# Designing a minibinder for a Bacillus cereus group protein

The target is a group-specific protein from the Bacillus cereus group, or possibly one domain of it: MTKQETMTKQEKVLMDLVKKNGEGLTIDVLSSLSYEAGNYNYDSPKFIEAHIVYSIAIENKYFDYHEESQKVYLKK

The starting design is a 91-residue minibinder: MSKEERLKEVLREVLAKLKERGYNISLEEVLNILSSGSEPTGKIKRGELQAYRKGNVYSFAYRTEDYVLVVNILLPKEGVPPRVHIFELPQ

Here is the predicted structure of the unmutated complex.
């Protein structure tokens, strides 16, 4: 954790969504927002977006994921 | 226990819980799709199962008439409990 890490494109998209729409949104809401924005994969099934959002959230690298409520917060 | 056996245990428990909710999803079908390595494309048709894995996260989706059931499973290294996330997407 002492080295600077470069955010992936998907991590940046999620970060922008959380900053724009506020903390405390659930995985399903964030997944829908990301999918509706059409930023990456018009041909991808919607659940792949949910897979990506979940994968990023549970890493607890840039976000603080609250498992019981399924809510995503910024890590500080 | 192998990662494959651990995944089977998690899937059995999840699918049994989903069966109580009226979802009749085959363990063998989920495993076959995940092992194939195919990346899903296009919208999920009614009654269709799609699955995807990257790293330690395993996902599958099943389309009902009104929505898509989505299951995300985090299967970490041995000794760490798995985590499961289940929700419904309207479609």
């Amino acid at each position: 954790m002492t080295k600077q890490e470069t955010m992936t494109k998907q991590e940046k998209v999620l970060m922008d969504l959380v900053k724009k729409n506020g903390e405390g949104l659930t995985i399903d809401v964030l997944s829908s927002l990301s999918y509706e924005a059409g930023n990456y994969n018009y041909d991808s099934p919607k659940f792949i977006e949910a897979h990506i959002v979940y994968s990023i959230a549970i890493e607890n690298k840039y976000f603080d994921y609250h498992e019981e409520s399924q809510k995503v917060y910024l890590k500080k | 226990m192998s990662k494959e056996e651990r995944l089977k245990e998690v899937l059995r428990e999840v699918l049994a819980k989903l069966k109580e909710r009226g979802y009749n999803i085959s363990l063998e079908e989920v495993l076959n799709i995940l092992s194939s390595g195919s990346e899903p494309t296009g919208k999920i048709k009614r009654g269709e199962l799609q699955a995807y894995r990257k790293g330690n996260v395993y996902s599958f989706a099943y389309r009902t008439e009104d929505y898509v059931l989505v299951v995300n499973i985090l299967l970490p290294k041995e000794g760490v409990p798995p985590r499961v996330h289940i929700f419904e997407l309207p479609q």

The site on the target is mostly helical. It includes aromatic F47, H51 and Y54, with I27, I48, A50 and I58 nearby, along with polar residues such as D28, D43, K46, E67 and Q70. The binder meets this surface with four strands and a loop. All structures and binding effects described here are computed estimates, and only experiments could confirm them.

Each mutant is compared with the parent sequence, the best design up to that point. Substitutions are always in the binder.

## The surface around target F47

A61I, in strand 2, is strongly disfavored by the calculation. Binder A61 rests its methyl group against target F47, whereas the mutant cannot be placed reliably on the target. A bulky, branched isoleucine probably needs more room than the aromatic ring leaves, so alanine stays.

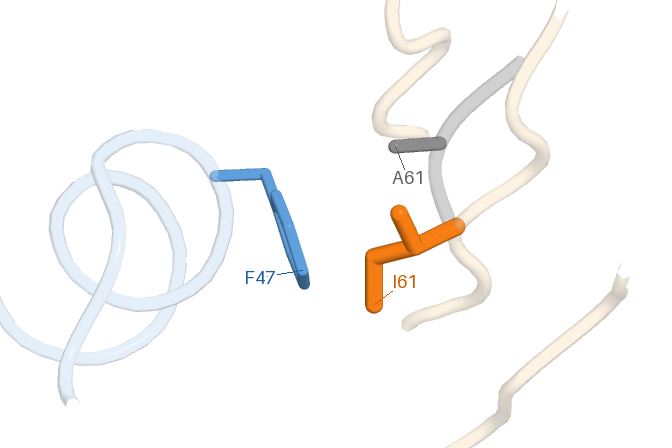
A61I beside target F47, with the old side chain in gray, the new one in orange and target residues in blue. The close-ups each come from a single predicted structure, whose polar contacts are dashed; some don't hold up in repeat predictions, and the text doesn't count them.

Y52L, in strand 1, is predicted to weaken binding and is dropped. Binder Y52 spans target F47, I48 and H51, but the contacts of the leucine are uncertain. Although hydrophobic, leucine may lack the reach and flat face to cover the same patch.

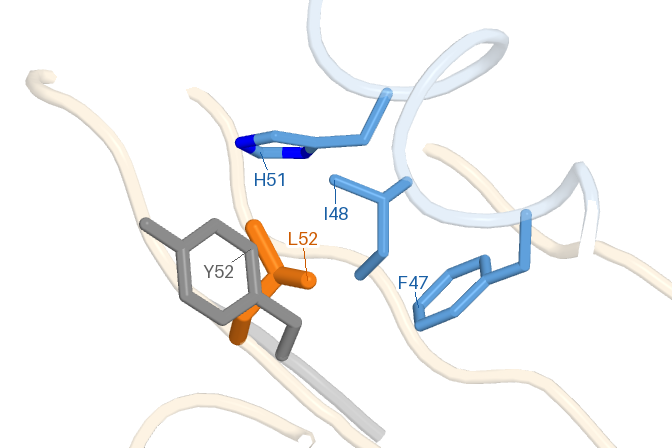
Y52L with target F47, I48 and H51.

With Y52F and N72S together, computed binding goes down, and neither is kept. The first removes the hydroxyl from binder Y52, and the second shortens a strand 3 side chain that meets target Y54. No dependable arrangement of the complex emerges, and either substitution could be responsible.

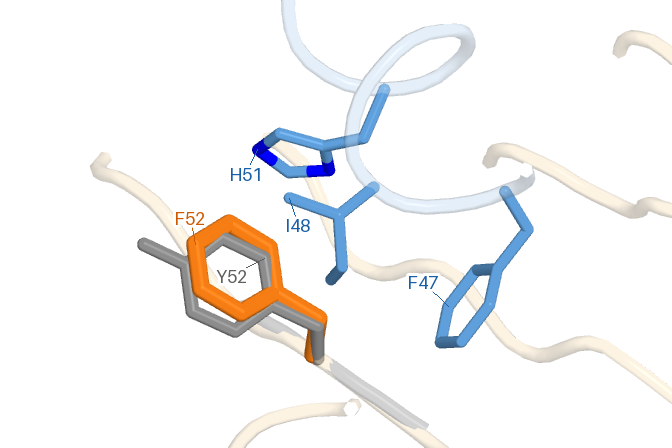
Y52F laid onto the earlier design's pose, with target F47, I48 and H51.

V70F, in strand 3, is expected to hurt badly. Binder V70 lies against target F47, and with phenylalanine there the binding geometry becomes uncertain. Aromatic rings can pair well, but they need space, which this position appears to lack. Valine stays.

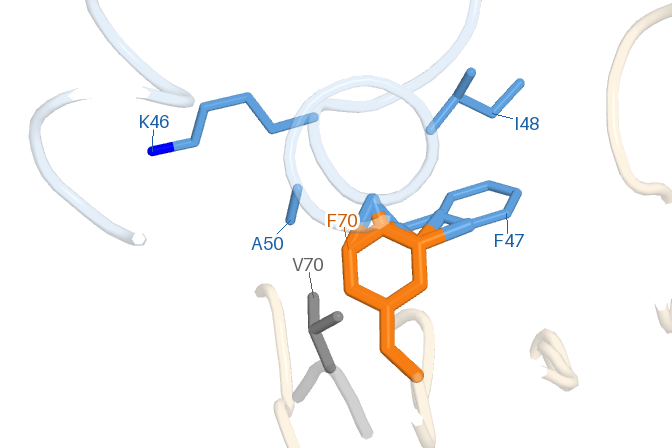
V70F with target K46, F47, I48 and A50.

## The loop and sheet along the target helix

The modelled interface deteriorates sharply with P40V and L74A, and both are discarded. In the parent sequence, loop residue P40 touches target F47 and I48, while L74 in strand 3 reaches target I58. The mutant has no trustworthy placement. Losing proline may loosen the loop and alanine may leave a gap, but the two effects cannot be separated.

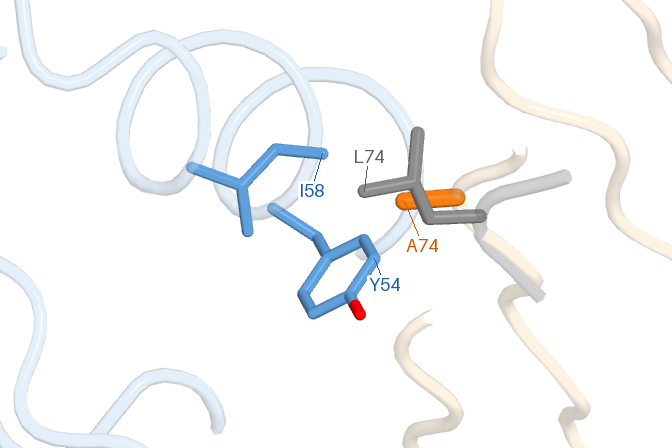
L74A with target Y54 and I58.

L74Y is predicted to strengthen binding and enters the parent sequence. Where leucine meets only target I58, tyrosine contacts both I58 and Y54. This part of the sheet seems to have room for a ring, whose broad face can cover aliphatic and aromatic neighbors at once.

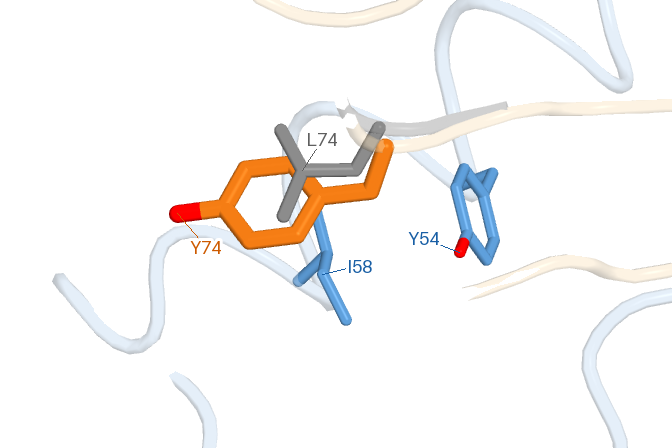
L74Y with target Y54 and I58.

The combination of N72L and F87I is favored by the calculation, and both are carried forward. Binder L72 keeps the contact with target Y54 and adds H51, plausibly because a nonpolar side chain suits these rings better than an amide. In strand 4, binder I87 still touches target D28 but gives up A50.

Nearby, binder H85 loses its contact with target I27 and its hydrogen bond to Q70. It instead hydrogen bonds to target Y54 and touches Y65 and E67. Neither substitution can take the credit alone.

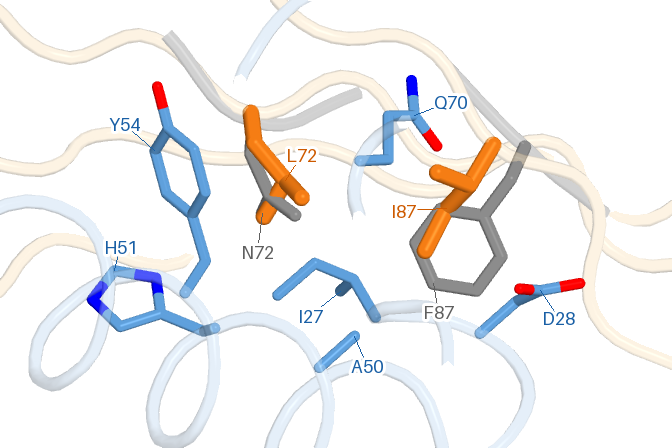
F87I and N72L with target I27, D28, A50, H51, Y54 and Q70.

Computed binding falls steeply with V70K, so valine is retained. The parent's contact with target F47 gives way to a complex that cannot be modelled with confidence. Burying a charge is costly, but uncharged phenylalanine also fares poorly here. Together they suggest that position 70 needs to be both compact and nonpolar.

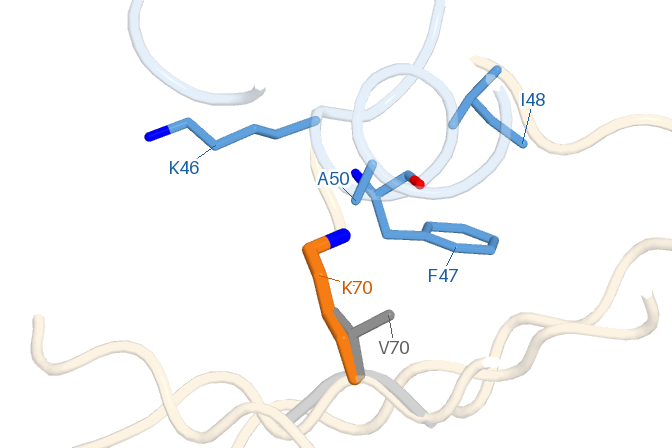
V70K laid onto the earlier design's pose, with target K46, F47, I48 and A50.

## Strand 4 near target Y54

With H85L the modelled interface improves, and leucine joins the parent sequence. The hydrogen bond to target Y54 disappears, as do the contacts with Y65 and E67. Binder L85 sits against target I27, Y54 and Q70, and binder L72 now reaches target A50. A good nonpolar fit may be worth more here than a hydrogen bond, whose partners must first shed water.

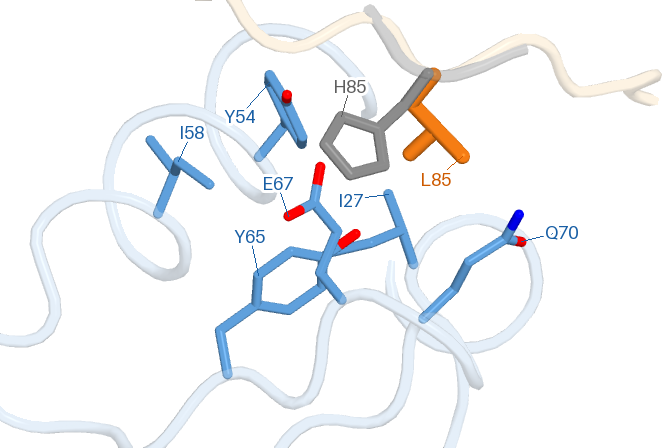
H85L with target I27, Y54, I58, Y65, E67 and Q70.

V84Y leaves computed binding about the same and is not adopted. Binder V84 only grazes target Y54, and the much larger tyrosine merely brushes Y54 and E67. Side chains alternate faces along a strand, so position 84 probably points away from the surface that its neighbors engage.

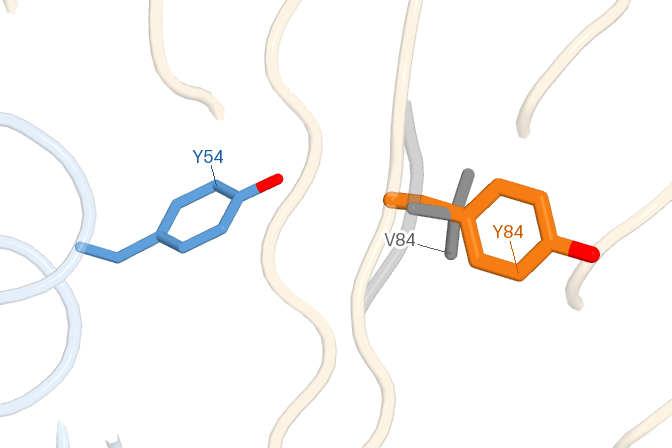
V84Y with target Y54.

## Strands 1 and 2 near target F47 and H51

R53S with Y62L is essentially neutral in the calculation, and the parent sequence stands. Binder position 53 skims target H51 as either arginine or serine, and position 62 has no consistent target contact in either form. Binder S59 loses its packing against target F47 and H51 without an evident net cost.

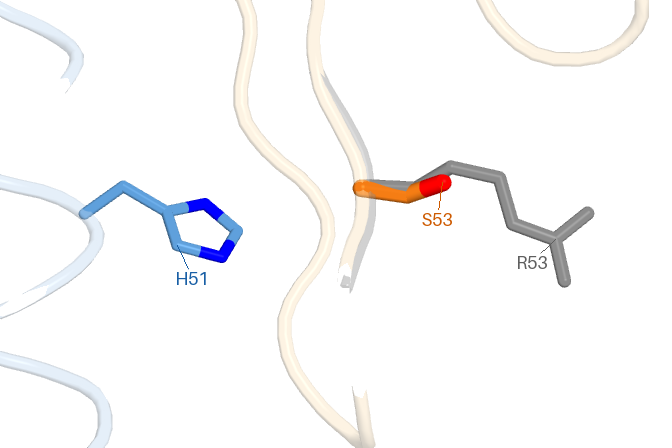
R53S with target H51.

A61V with E88D is predicted to weaken binding, and both are left behind. Binder V61 still touches target F47, but binder S59 no longer does. Shortening binder E88 also removes a marginal contact with target D28. Crowding at position 61 would agree with the A61I result, although this pair does not isolate it.

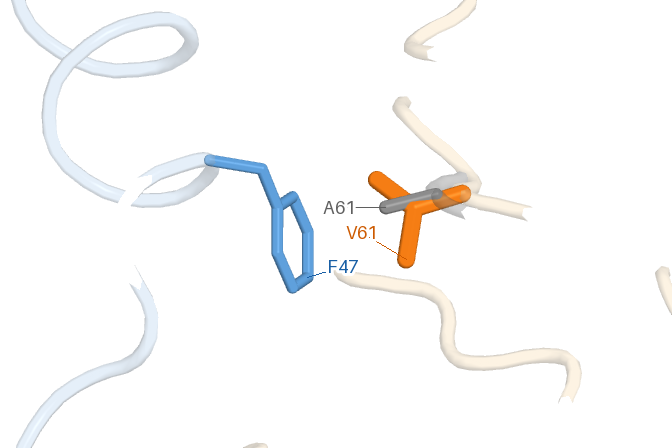
A61V with target F47.

Pairing R53S with E78P makes little difference to predicted binding, and neither is kept. Binder S53 remains at the fringe of target H51, while loop position 78 has no steady partner before or after. Packing is lost between binder S59 and target H51, and between binder L72 and target A50, apparently without much consequence.

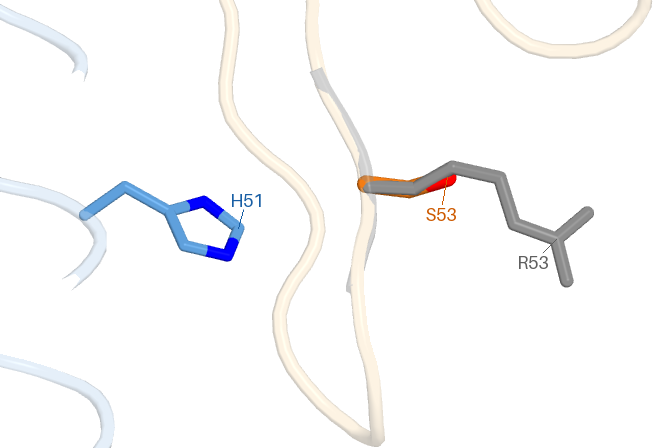
R53S beside target H51.

R53S alone is expected neither to help nor to hurt, so arginine stays. The glancing contact with target H51 persists, and binder S59 again loses its packing against that ring. This single substitution suggests that the length and charge of binder R53 contribute little to the interface.

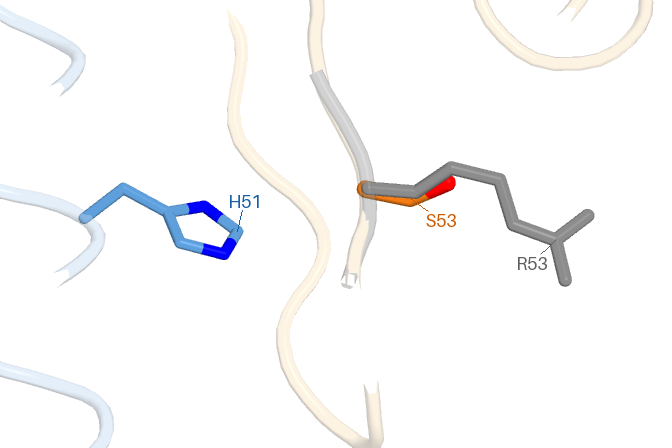
A close-up of R53S and target H51.

S59F makes the modelled interface deteriorate greatly and is discarded. Binder S59 touches target F47 and H51 and hydrogen bonds to H51. Phenylalanine touches both rings but cannot supply that bond. Although binder V68 gains a contact with target F47, binder Y52 loses target F47 and I48, and binder P40 loses target P45. The large ring probably displaces its neighbors, so both added bulk and the missing hydroxyl may matter.

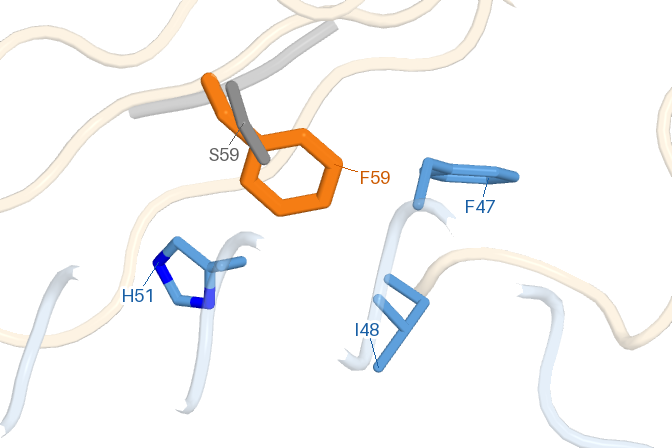
S59F with target F47, I48 and H51.

V57S with L85V is strongly disfavored by the calculation, and the parent sequence is unchanged. Binder V57 in strand 2 contacts target H51, Y54 and S55, whereas serine keeps only H51. Binder V85 retains target Y54 and Q70 but no longer reaches I27. Both substitutions remove nonpolar surface near target Y54, a likely cause of the decline, though their shares are unknown.

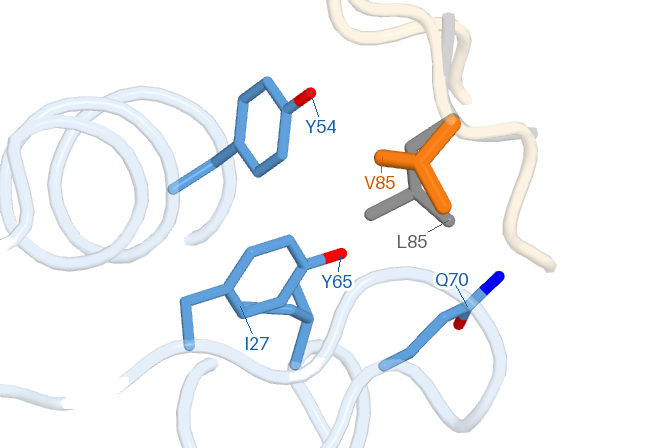
L85V with target I27, Y54, Y65 and Q70.

## Helix 2, strand 1 and the adjoining loop

Computed binding holds roughly steady with I33L, which is not carried forward. Neither side chain at this position in binder helix 2 makes a lasting target contact, and the two are similar in size and chemistry. Binder S59 loses its packing against target H51, a change the contacts do not explain.

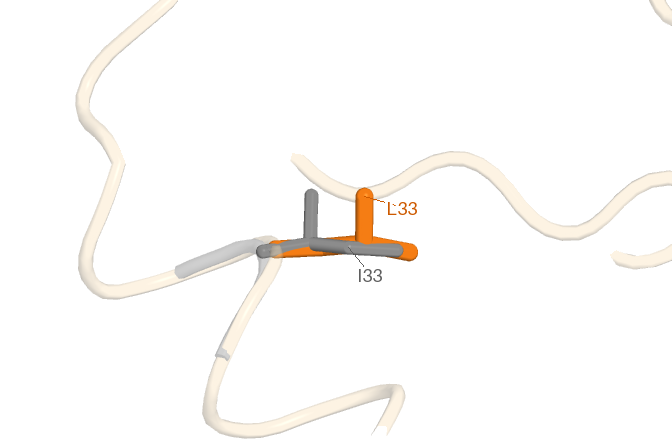
I33L, with no target residue close enough to be drawn.

A51V, in strand 1, has no clear effect on predicted binding, so alanine remains. Both side chains make only fleeting contact with target F47, which may be why extra bulk is tolerated. A new backbone hydrogen bond from binder K54 to target H51 brings no apparent benefit.

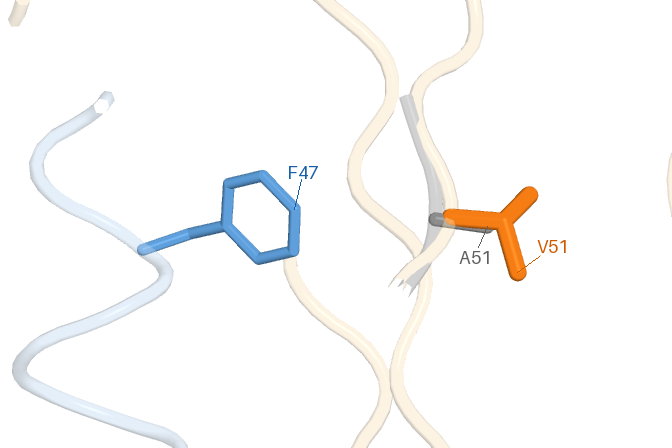
A51V with target F47.

With G55D the modelled interface is about as good as before, and glycine is kept. This binder loop position has no regular target contact as either residue. Elsewhere, the backbone of binder K54 gains a hydrogen bond to target H51, and binder Y74 gains one to target E59. Such bonds may do little more than replace bonds to water.

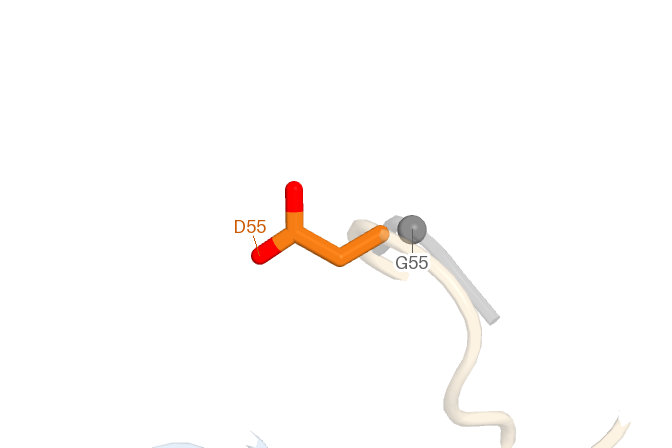
G55D, with no target residue near enough to be shown.

## The interface as a whole

The best design overall carries N72L, L74Y, H85L and F87I: MSKEERLKEVLREVLAKLKERGYNISLEEVLNILSSGSEPTGKIKRGELQAYRKGNVYSFAYRTEDYVLVVLIYLPKEGVPPRVLIIELPQ

It is strongly favored over the starting design by the calculation, and its interface is predicted with confidence.

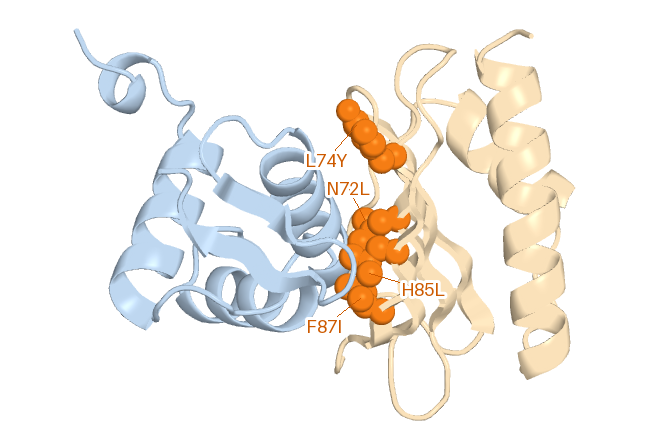
The whole final complex, with the target in pale blue, the binder in pale orange and the side chains that differ from the start as orange spheres.

Around target F47, the predictions favor compact side chains: alanine at binder position 61, valine at 70 and serine at 59, which also hydrogen bonds to target H51. Binder P40 and the aromatic Y52 cover target F47 and I48.

Around target Y54, they favor fuller hydrophobic coverage, with tyrosine at binder position 74 extending to target I58 and leucine at 85 extending to target I27. Binder V57 and L72 fit this pattern, although the evidence for them, as for I87, comes from paired substitutions. The final model also retains a salt bridge from binder R83 to target E67 and a backbone hydrogen bond from binder G42 to target D43, neither tested directly.

The predictions argue against enlarging binder positions 59, 61 and 70, placing lysine at 70, or trading the ring at 52 for leucine. More tentatively, they argue against trimming the side chains around target Y54. They offer little reward for changing positions that scarcely reach the target, or for simply adding hydrogen bonds at its margins.